# What a Nanobody Needs to Hold the Head Completion Nuclease

The target is a head completion nuclease, or possibly one domain of it. The binder is a nanobody, a single antibody domain that reaches its target mainly through three loops, CDR1, CDR2 and CDR3. Both chains are numbered sequentially along the sequences shown, so antibody numbering schemes do not apply. Every structure and every binding outcome here comes from computer prediction; nothing has been measured.

Target sequence: MAGRNTIKTKFECRNPAKYVGDPSNIICRSSWERFFASNLDNNPQVEKWASEEIAIKYVSPKDGEVHRYFVDFLVKFKSGKVVLVEVKPFGQTQPPQKPKKNSNKAVARYHEEYMTFAVNQAKWHAAREFCKRNGFTFEVVTENELRKLGMPI

Starting nanobody: EVQLQASGGGFVQPGGSLRLSCAASGATSRLRQAGWFRQAPGKEREFVSAIYLAIDNTHYYADSVKGRFTISRDNSKNTVYLQMNSLRAEDTATYYCAWARYITDDGDYDYWGQGTQVTVSS

The predicted pose of the binder on its target:
């Protein structure tokens, strides 16, 4: 999990007319999000895009309460297709592996990783249902897709 | 802050039509979605319709109004409309417009108008 840049930075887009919202206040929370935003900004097939403009309610398995999930991106293509995108490492899309040893530290780390996975699954289930109701598509973009887009990772 | 002005209500006979409008003013740059809700006396507020302001393709209607009501917006203004056709007595309610800072389907809107009365009676 080392190596990701999580410092908030302003993203300055070259094509502000494509952005939905205030193009002077686009905040990227990682280098992966910044790279993906740059790809959307420069892609001629993208008509409109937005960052953190969609709020979807879900029930968190952590506390059983309703929370809001802000999807990383919304993308409208010139074809009319609308895609909601979450940027996430591939490993966080998979259940964590149980540790071979039952030390207190290893068990605690496993439980934290499992809860993160379960919360993400609940969010993404809610996002898929939102997309079904609206005729949108929901995608999780990992390092695999970012590499295909040219990110050197 | 955002101020909402809803108008267009009134008295109409069954089968008639009304057009409601809702204008948002003030700090409107964050607004992304508008919706219409209604509440009849003694009943809970219910969803009527919503429109996504930033992506010109998304609207949603309660089953009870599909085919009779149309939500729309003025492209140059922060104003949304509800065209209500083929009105029935059961459409009698106070109609509220609401605006949200995010695209959402939950009905947890950030700003609410004061309401406008629609009465459908012969």
């Amino acid at each position: 999990m080392a190596g990701r840049n999580t410092i908030k930075t302003k993203f300055e887009c070259r094509n502000p007319a494509k952005y939905v919202g205030d193009p002077s206040n686009i905040i990227c929370r990682s280098s992966w999000e910044r790279f993906f935003a740059s790809n959307l900004d420069n892609n001629p097939q993208v008509e409109k895009w937005a960052s953190e403009e969609i709020a979807i309610k879900y029930v968190s398995p952590k506390d059983g309460e309703v929370h809001r999930y802000f999807v990383d991106f919304l993308v409208k293509f010139k074809s009319g297709k609308v895609v909601l995108v979450e940027v996430k490492p591939f490993g966080q899309t998979q259940p964590p592996q149980k540790p071979k040893k039952n030390s207190n530290k290893a068990v605690a780390r496993y439980h934290e990783e499992y809860m993160t996975f379960a919360v993400n699954q609940a969010k993404w289930h809610a996002a898929r249902e939102f997309c079904k109701r609206n005729g949108f598509t929901f995608e999780v973009v990992t390092e695999n897709e970012l590499r295909k887009l040219g990110m050197p990772i | 802050e955002v101020q909402l002005q809803a108008s267009g209500g009134g008295f109409v006979q069954p089968g008639g039509s009304l057009r409601l409008s809702c204008a948002a003013s003030g700090a409107t740059s964050r607004l992304r979605q508008a919706g219409w809700f209604r509440q009849a006396p003694g009943k809970e507020r219910e969803f009527v319709s919503a429109i996504y302001l930033a992506i010109d393709n998304t609207h949603y209607y309660a089953d009870s109004v599909k085919g009779r009501f149309t939500i729309s917006r003025d492209n140059s203004k922060n104003t949304v409309y509800l065209q209500m056709n083929s009105l029935r007595a059961e459409d009698t309610a106070t109609y509220y417009c609401a605006w949200a800072r995010y695209i959402t389907d939950d009905g947890d809107y950030d700003y609410w108008g004061q309401g406008t009365q629609v009465t459908v009676s012969s």

In the starting model, CDR1 supplies Arg30 and Arg32, which both form salt bridges with the target's Glu53. CDR2 lies near a greasier area: Tyr52 and Thr58 rest against the target's Phe136, Ile55 against Leu74 and Phe136, and Ala54 against Val20. CDR3 runs beside a target strand. Its Ile103 pairs backbone to backbone with Glu53 and Ala55, while Asp105 and Asp108 form salt bridges with Arg133 and Arg68.

Each variant below is built on the running best, which at first is this starting design. A variant predicted to bind better takes over that role.

## Arg32Phe/Tyr52Asn

Problem: In CDR1, Arg32 lies against the target's Glu53 and forms a salt bridge with it. In CDR2, Tyr52 hydrogen-bonds to Asn134 and covers Asn134 and Phe136. Phenylalanine replaces the first and asparagine the second. Does this pair of replacements tend to improve or spoil binding to the target?

Solution: It is predicted to spoil it, by a wide margin, and the running best stays. The model finds no reliable placement for either new side chain. A likely reason is that the pair gives up a positive charge facing an acid and an aromatic ring facing Phe136, though the two losses cannot be separated here.

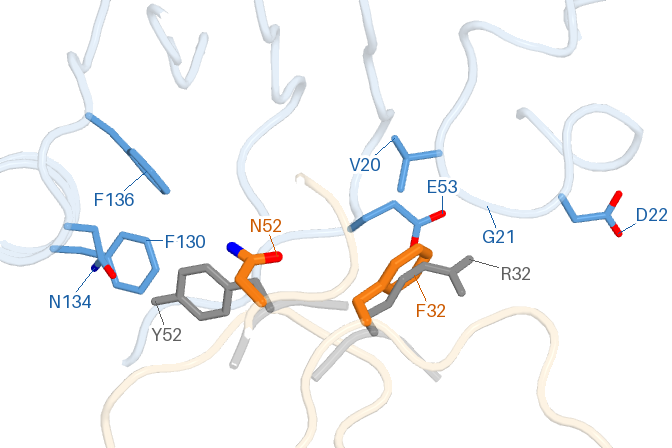
Close-up of Arg32Phe/Tyr52Asn, old side chains gray, new ones orange and target residues blue, including Glu53, Asn134 and Phe136. Here and below, any dashes link polar atoms that lie close in one sampled model; the text goes by what most predictions agree on, which may be fewer bonds.

## Arg101Phe

Problem: Arg101, early in CDR3, makes only slight contact with the target's Glu53. Phenylalanine takes its place. Does the replacement push the binder's affinity up or down?

Solution: Down, and steeply, according to the prediction; the running best is unchanged. Phe101 has no dependable position in the model. The old contact was too slight to explain so large a drop by itself, but losing a positive charge near acidic Glu53 probably contributes.

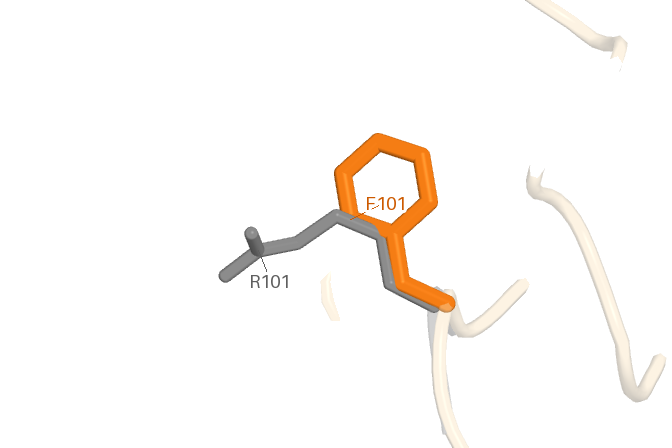
Close-up of Arg101Phe, with no target residue close enough to be drawn.

## Arg32His/Asp105Tyr

Problem: Arg32 has its salt bridge with the target's Glu53. Across the interface, Asp105 in CDR3 touches Phe130 and forms a salt bridge with Arg133. Histidine replaces the arginine, and tyrosine the aspartate. Is the variant likely to hurt the interaction with the target?

Solution: Yes, the prediction is that it hurts it badly, and the running best stands. Neither new side chain is placed with any certainty. Tyrosine has no negative charge to offer Arg133, and histidine is a weaker positive partner for Glu53, so both charge pairings probably suffer. The share of each is unknown.

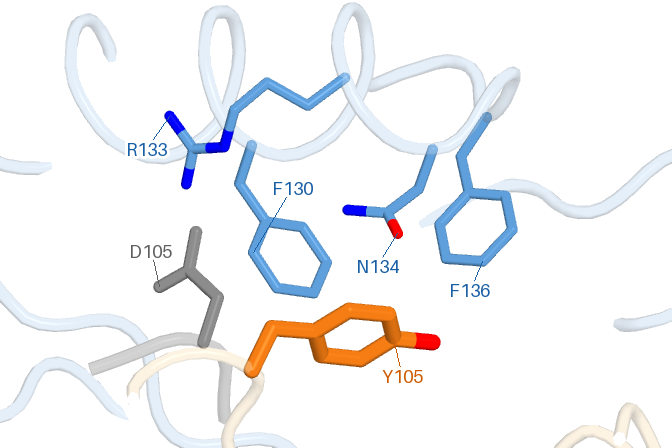
Close-up of Asp105Tyr, with the target's Phe130, Arg133, Asn134 and Phe136.

## Asp106Tyr

Problem: Asp106, next along CDR3, just grazes the target's Lys57. Tyrosine replaces it. Is this variant likely to gain or lose affinity for the target?

Solution: It is predicted to gain affinity, so Tyr106 is carried forward in the new running best. The tyrosine now lies against the target's Arg133 and hydrogen-bonds to it, while Ile55 in CDR2 gives up its contact with Phe136. The likely benefit is a large, polar-tipped ring where a short side chain had done little.

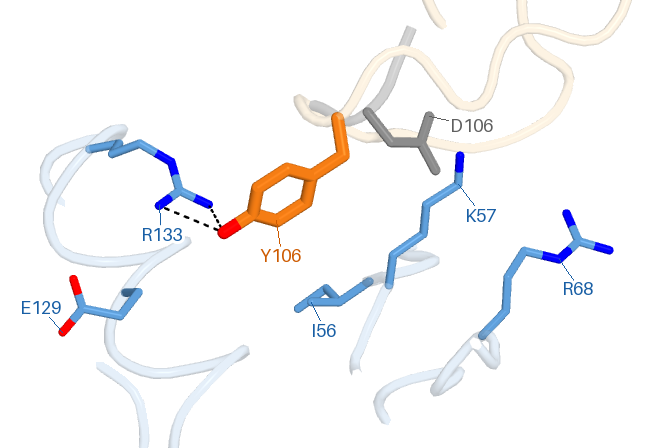
Close-up of Asp106Tyr, with the target's Ile56, Lys57, Arg68, Glu129 and Arg133.

## Tyr102Phe/Asp105Glu

Problem: Tyr102 in CDR3 rests against the target's Glu53, Ala55 and Phe70. Asp105 touches Phe130 and pairs with Arg133. Phenylalanine removes only the tyrosine's hydroxyl, and glutamate lengthens the acid by one carbon. Does the variant raise, lower or preserve binding?

Solution: It lowers it, the prediction says, and the running best is kept. Yet both positions keep every listed contact, including the salt bridge with Arg133. The contacts therefore do not explain the loss, and nothing here shows which replacement causes it.

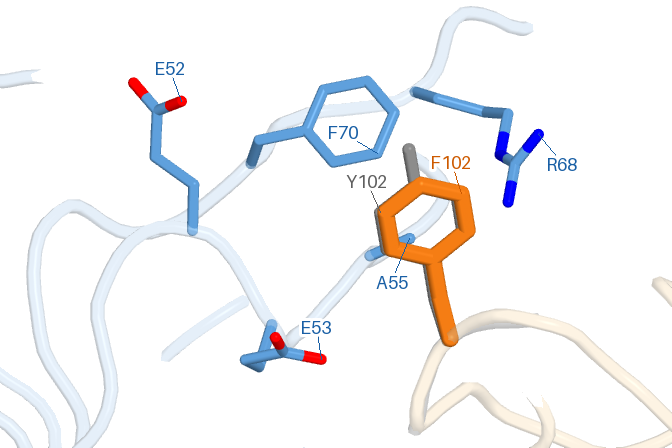
Close-up of Tyr102Phe, with the target's Glu52, Glu53, Ala55, Arg68 and Phe70.

## Arg32Asn

Problem: Here Arg32 is changed alone. It lies against the target's Glu53 and forms a salt bridge with it; asparagine is shorter and uncharged. Can the replacement be regarded as beneficial for engagement of the target?

Solution: No, it is predicted to be detrimental, and Arg32 remains in the running best. Asn32 still reaches Glu53, but through a hydrogen bond only. A neutral side chain is probably a weaker partner for an acid than a positively charged one.

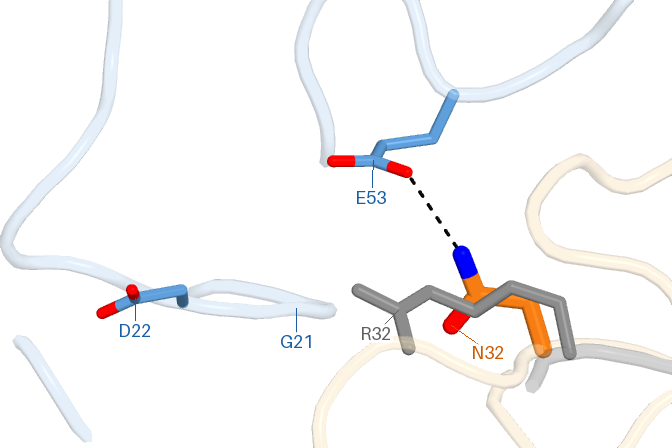
Close-up of Arg32Asn, with the target's Gly21, Asp22 and Glu53.

## Asn57Gly/Thr58Ile

Problem: Asn57 and Thr58 sit side by side in CDR2, and in the running best neither has a lasting contact with the target. Glycine replaces the first, removing its side chain, and isoleucine the second, making it greasier. Does the pair tend to improve or spoil binding?

Solution: The prediction is that it improves it, and both replacements join the running best. Ile58 lightly meets the target's Lys76, Val82 and Phe136, while Gly57 still touches nothing steadily. Nearby, Ile55 reaches Val20, the backbone of Asp56 hydrogen-bonds to Lys76, and Asp108 forms a salt bridge with Lys57. Tyr52 loses its hydrogen bond to Asn134. An apolar side chain plausibly suits Val82 and Phe136, but the pair shares the credit.

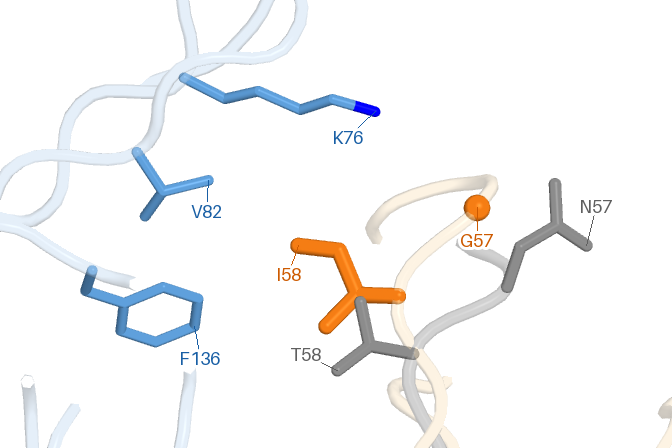
Close-up of Asn57Gly/Thr58Ile, with the target's Lys76, Val82 and Phe136.

## Ile103Tyr

Problem: Ile103 in CDR3 pairs through its backbone with the target's Glu53 and Ala55, and its side chain sits on Ile54. Tyrosine replaces it. Does this push the binder's affinity up or down?

Solution: Up, by prediction, and Tyr103 enters the running best. The backbone pairing survives, and the larger side chain now covers Val20 and Glu53 as well as Ile54. Arg32 also comes to rest against Val20. The wider reach of an aromatic ring is the likely reason.

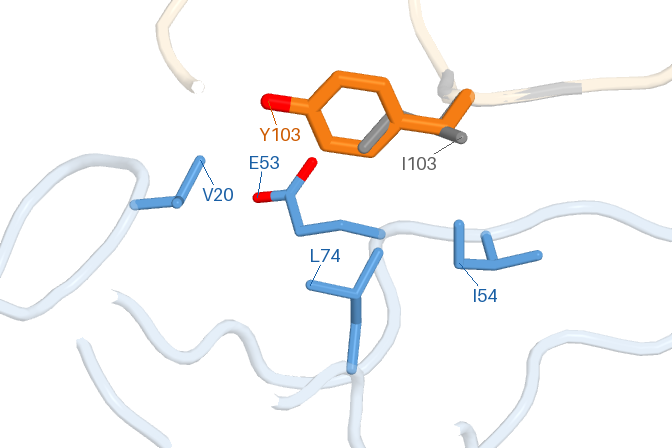
Close-up of Ile103Tyr, with the target's Val20, Glu53, Ile54 and Leu74.

## Tyr102Arg

Problem: Tyr102 still lies over the target's Glu53, Ala55 and Phe70. Arginine replaces it, exchanging a ring for a long, flexible, charged chain. Is that likely to hurt the interaction?

Solution: Yes, severely, in the prediction, so Tyr102 stays in the running best. Arg102 touches the same three residues, and the contact list alone does not account for the fall. One plausible reason is that a charged chain covers Phe70 and Ala55 less favorably than a ring, even with Glu53 close by.

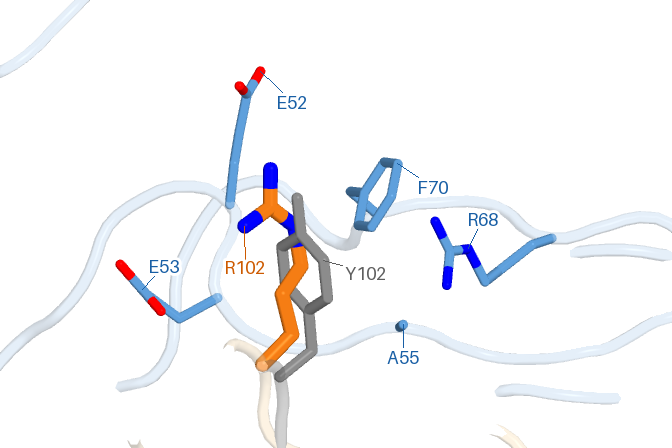
Close-up of Tyr102Arg, with the target's Glu52, Glu53, Ala55, Arg68 and Phe70.

## Tyr103Leu

Problem: Tyr103 now covers the target's Val20, Glu53 and Ile54 while its backbone pairs with Glu53 and Ala55. Leucine is apolar but has no ring. Is the variant likely to gain or lose affinity?

Solution: It is expected to lose a great deal, and the running best holds. Leu103 keeps the backbone pairing and the contact with Ile54, but not those with Val20 and Glu53. Arg32 also leaves Val20. The smaller side chain probably covers too little of this surface.

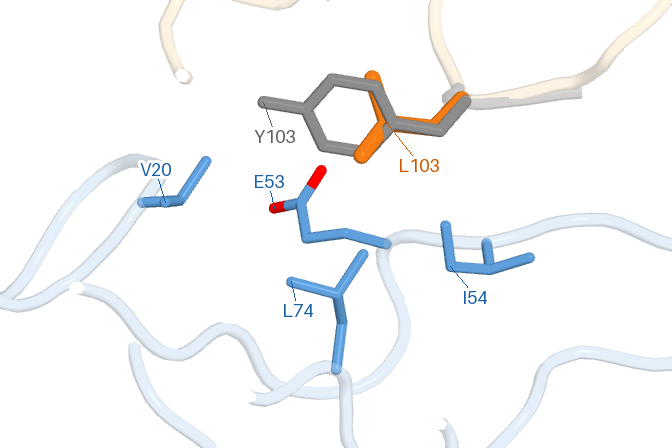
Close-up of Tyr103Leu, with the target's Val20, Glu53, Ile54 and Leu74.

## Ala54Lys/Thr104Gln

Problem: Ala54 in CDR2 only skims the target's Val20 and Lys48. Thr104 in CDR3 uses its side chain to hydrogen-bond to the backbone of Ala55. Lysine replaces the alanine, and glutamine the threonine. Does the variant raise, lower or preserve binding?

Solution: It raises it, according to the prediction, and both replacements are carried forward. Lys54 settles against Val20, whereas Gln104 loses the hydrogen bond and makes only light contact with Ala55 and Phe130. Elsewhere, Ile55 reaches Lys76 and Asp105 hydrogen-bonds to Asn134, though Asp56 now sits near the like-charged Glu47. Lysine's longer chain may help by covering Val20, but the two replacements are not tested apart.

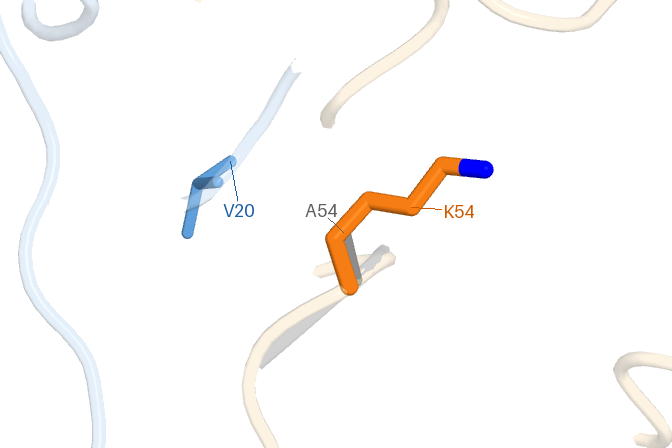
Close-up of Ala54Lys, with the target's Val20.

## Tyr102Arg/Tyr103Ile

Problem: In the running best, Tyr102 covers the target's Glu53, Ala55 and Phe70. Tyr103 sits on Glu53 and Ile54 and pairs through its backbone with Glu53 and Ala55. Arginine replaces the first, and isoleucine the second. Can this be regarded as beneficial for engagement?

Solution: No, it is predicted to be strongly detrimental, and the running best stays. Arg102 keeps Phe70 and hydrogen-bonds to the backbone of Glu52, but leaves Glu53 and Ala55. Ile103 retains its neighbors, and Ile58 gains Val82. Against that, Arg30 loses its salt bridge with Glu53, Arg32 its contact with Val20, and Tyr60 its hydrogen bond to Asn134. Removing two neighboring rings probably weakens the cover over this strand.

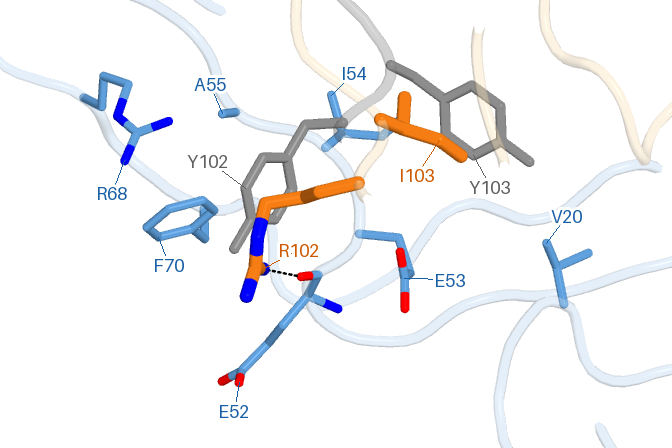
Close-up of Tyr102Arg/Tyr103Ile, with the target's Val20, Glu52, Glu53, Ile54, Ala55, Arg68 and Phe70.

## Arg30His

Problem: Arg30 in CDR1 forms a salt bridge with the target's Glu53, as Arg32 does. Histidine replaces it. Does the change tend to improve or spoil binding?

Solution: It seems to do neither; predicted binding is about level, and the running best keeps Arg30. His30 has no lasting contact, but Arg101 now forms a salt bridge with Glu53, which may compensate. Tyr102 also gains Arg68, while Ile55 loses Leu74 and Asp105 loses its hydrogen bond to Asn134.

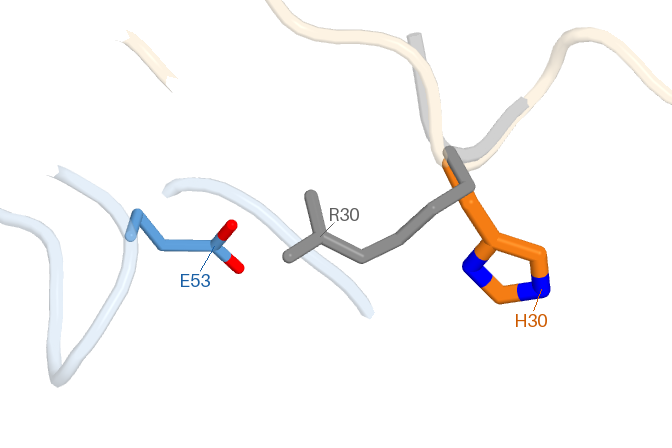
Close-up of Arg30His, with the target's Glu53.

## Gly57Asn

Problem: Gly57 in CDR2 lightly touches the target's Lys76. Asparagine, the starting residue, returns here while Ile58 stays. Does this push affinity up or down?

Solution: Neither direction, it seems; the prediction is roughly even, and the running best keeps Gly57. Asn57 makes the same light contact with Lys76. With so little at stake in the contacts, either residue is probably tolerated.

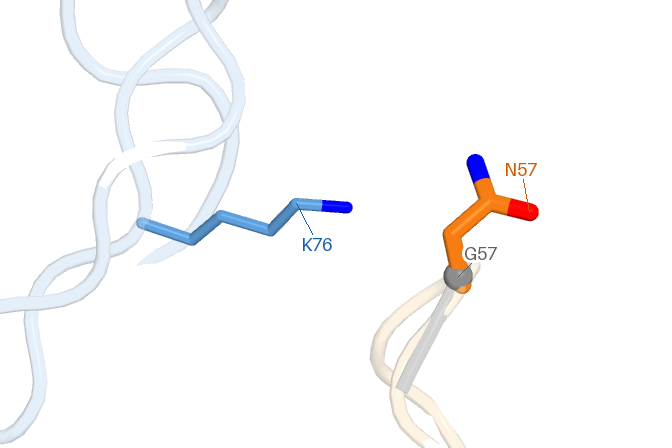
Close-up of Gly57Asn, with the target's Lys76.

## Tyr52Leu

Problem: Tyr52 in CDR2 rests against the target's Phe136. Leucine replaces it, still apolar but without the ring. Is that likely to hurt the interaction?

Solution: Yes, it is predicted to weaken it, and Tyr52 stays in the running best. Leu52 finds no lasting contact, Arg32 leaves Val20, and Ile55 leaves Lys76. The likely cause is the loss of an aromatic partner for Phe136.

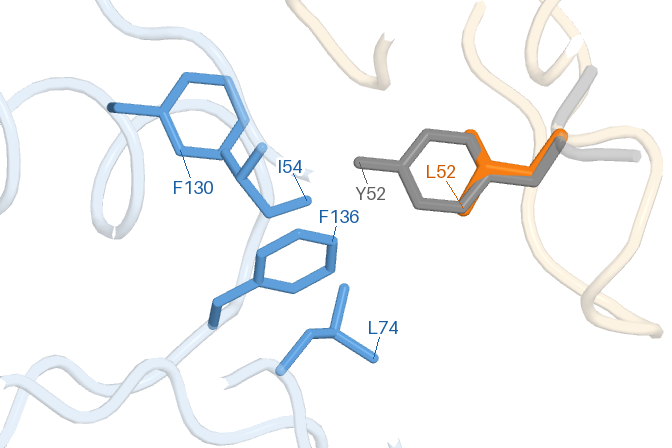
Close-up of Tyr52Leu, with the target's Ile54, Leu74, Phe130 and Phe136.

## Tyr52Ile/Ile55Pro

Problem: Tyr52 meets the target's Phe136, and Ile55, also in CDR2, touches Val20, Leu74 and Lys76. Isoleucine replaces the tyrosine, and proline the isoleucine. Is the variant likely to gain or lose affinity?

Solution: It is predicted to lose affinity heavily, leaving the running best as it was. The model cannot settle where either new residue goes. Loss of the ring at 52 probably matters, while the part played by proline remains open.

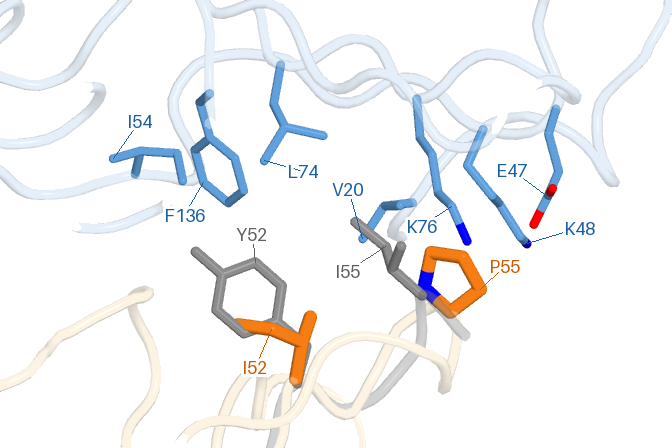
Close-up of Tyr52Ile/Ile55Pro laid onto the earlier design's pose, with the target's Val20, Glu47, Lys48, Ile54, Leu74, Lys76 and Phe136.

## Gly57Asp/Tyr102Leu

Problem: Gly57 skims the target's Lys76, and Tyr102 covers Glu53, Ala55 and Phe70. Aspartate replaces the glycine, placing a negative charge near a lysine, and leucine replaces the tyrosine. Does the variant raise, lower or preserve binding?

Solution: It lowers it sharply in the prediction, and the running best remains. Asp57 still only skims Lys76, and Leu102 loses Ala55. Tyr103 gains Leu74, but Arg30 loses its salt bridge with Glu53, Ile55 its contact with Leu74, and Tyr60 its hydrogen bond to Asn134. The missing ring at 102 is a plausible cause, though the pair leaves it unproven.

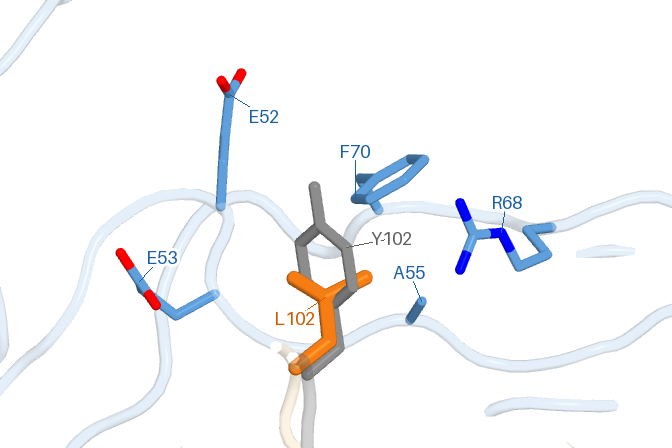
Close-up of Tyr102Leu, with the target's Glu52, Glu53, Ala55, Arg68 and Phe70.

## The final design

The overall best is the starting nanobody with Ala54Lys, Asn57Gly, Thr58Ile, Ile103Tyr, Thr104Gln and Asp106Tyr. Its predicted binding is far better than that of the start.

Final nanobody: EVQLQASGGGFVQPGGSLRLSCAASGATSRLRQAGWFRQAPGKEREFVSAIYLKIDGIHYYADSVKGRFTISRDNSKNTVYLQMNSLRAEDTATYYCAWARYYQDYGDYDYWGQGTQVTVSS

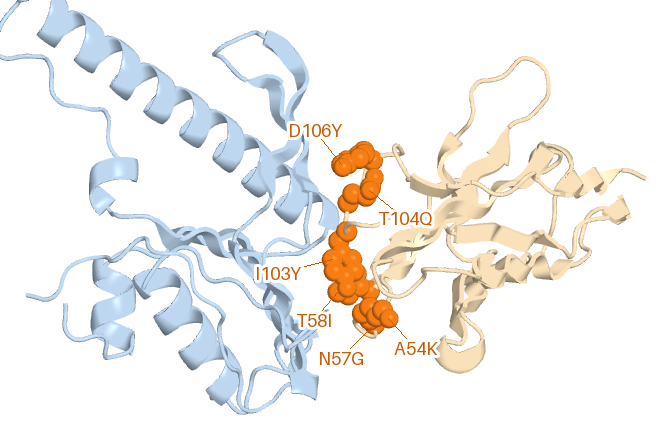
The whole final complex, target pale blue and binder pale orange, with the side chains that differ from the start as orange spheres.

## What this target wants from a binder

The predictions favor positive charge facing the target's Glu53. Arg32 matters most clearly, since asparagine alone weakens binding there. Arg101 also looks important despite its slight contact, whereas Arg30 can become histidine at little cost.

They favor aromatic side chains at 52, 102 and 103. Tyr52 faces Phe136, and leucine is a poorer substitute. Tyr102 covers Glu53, Ala55 and Phe70, and arginine is a very poor one. At 103, tyrosine beats isoleucine, and leucine falls far behind tyrosine. A ring may not be enough at 102, because phenylalanine appears in a weaker variant, though alongside a change at 105.

Tyrosine at 106 is favored over aspartate; it meets Arg133 when introduced and Lys57 in the final model. Asp105 pairs with Arg133 and is best kept, although its replacements were only tried in pairs. Asp108, which faces Lys57 in the final model, was never varied.

Around Val20, Val82 and Phe136, the predictions favor side chains with apolar reach. Ile58 and Lys54 fit that view, but each arrived with a partner. Position 57 accepts glycine or asparagine about equally.

What to avoid is stripping charge from Arg32 or Arg101, or trading the rings at 52, 102 and 103 for smaller or charged side chains. Retained contacts are no guarantee either: some variants keep nearly all of theirs and are still predicted to bind worse.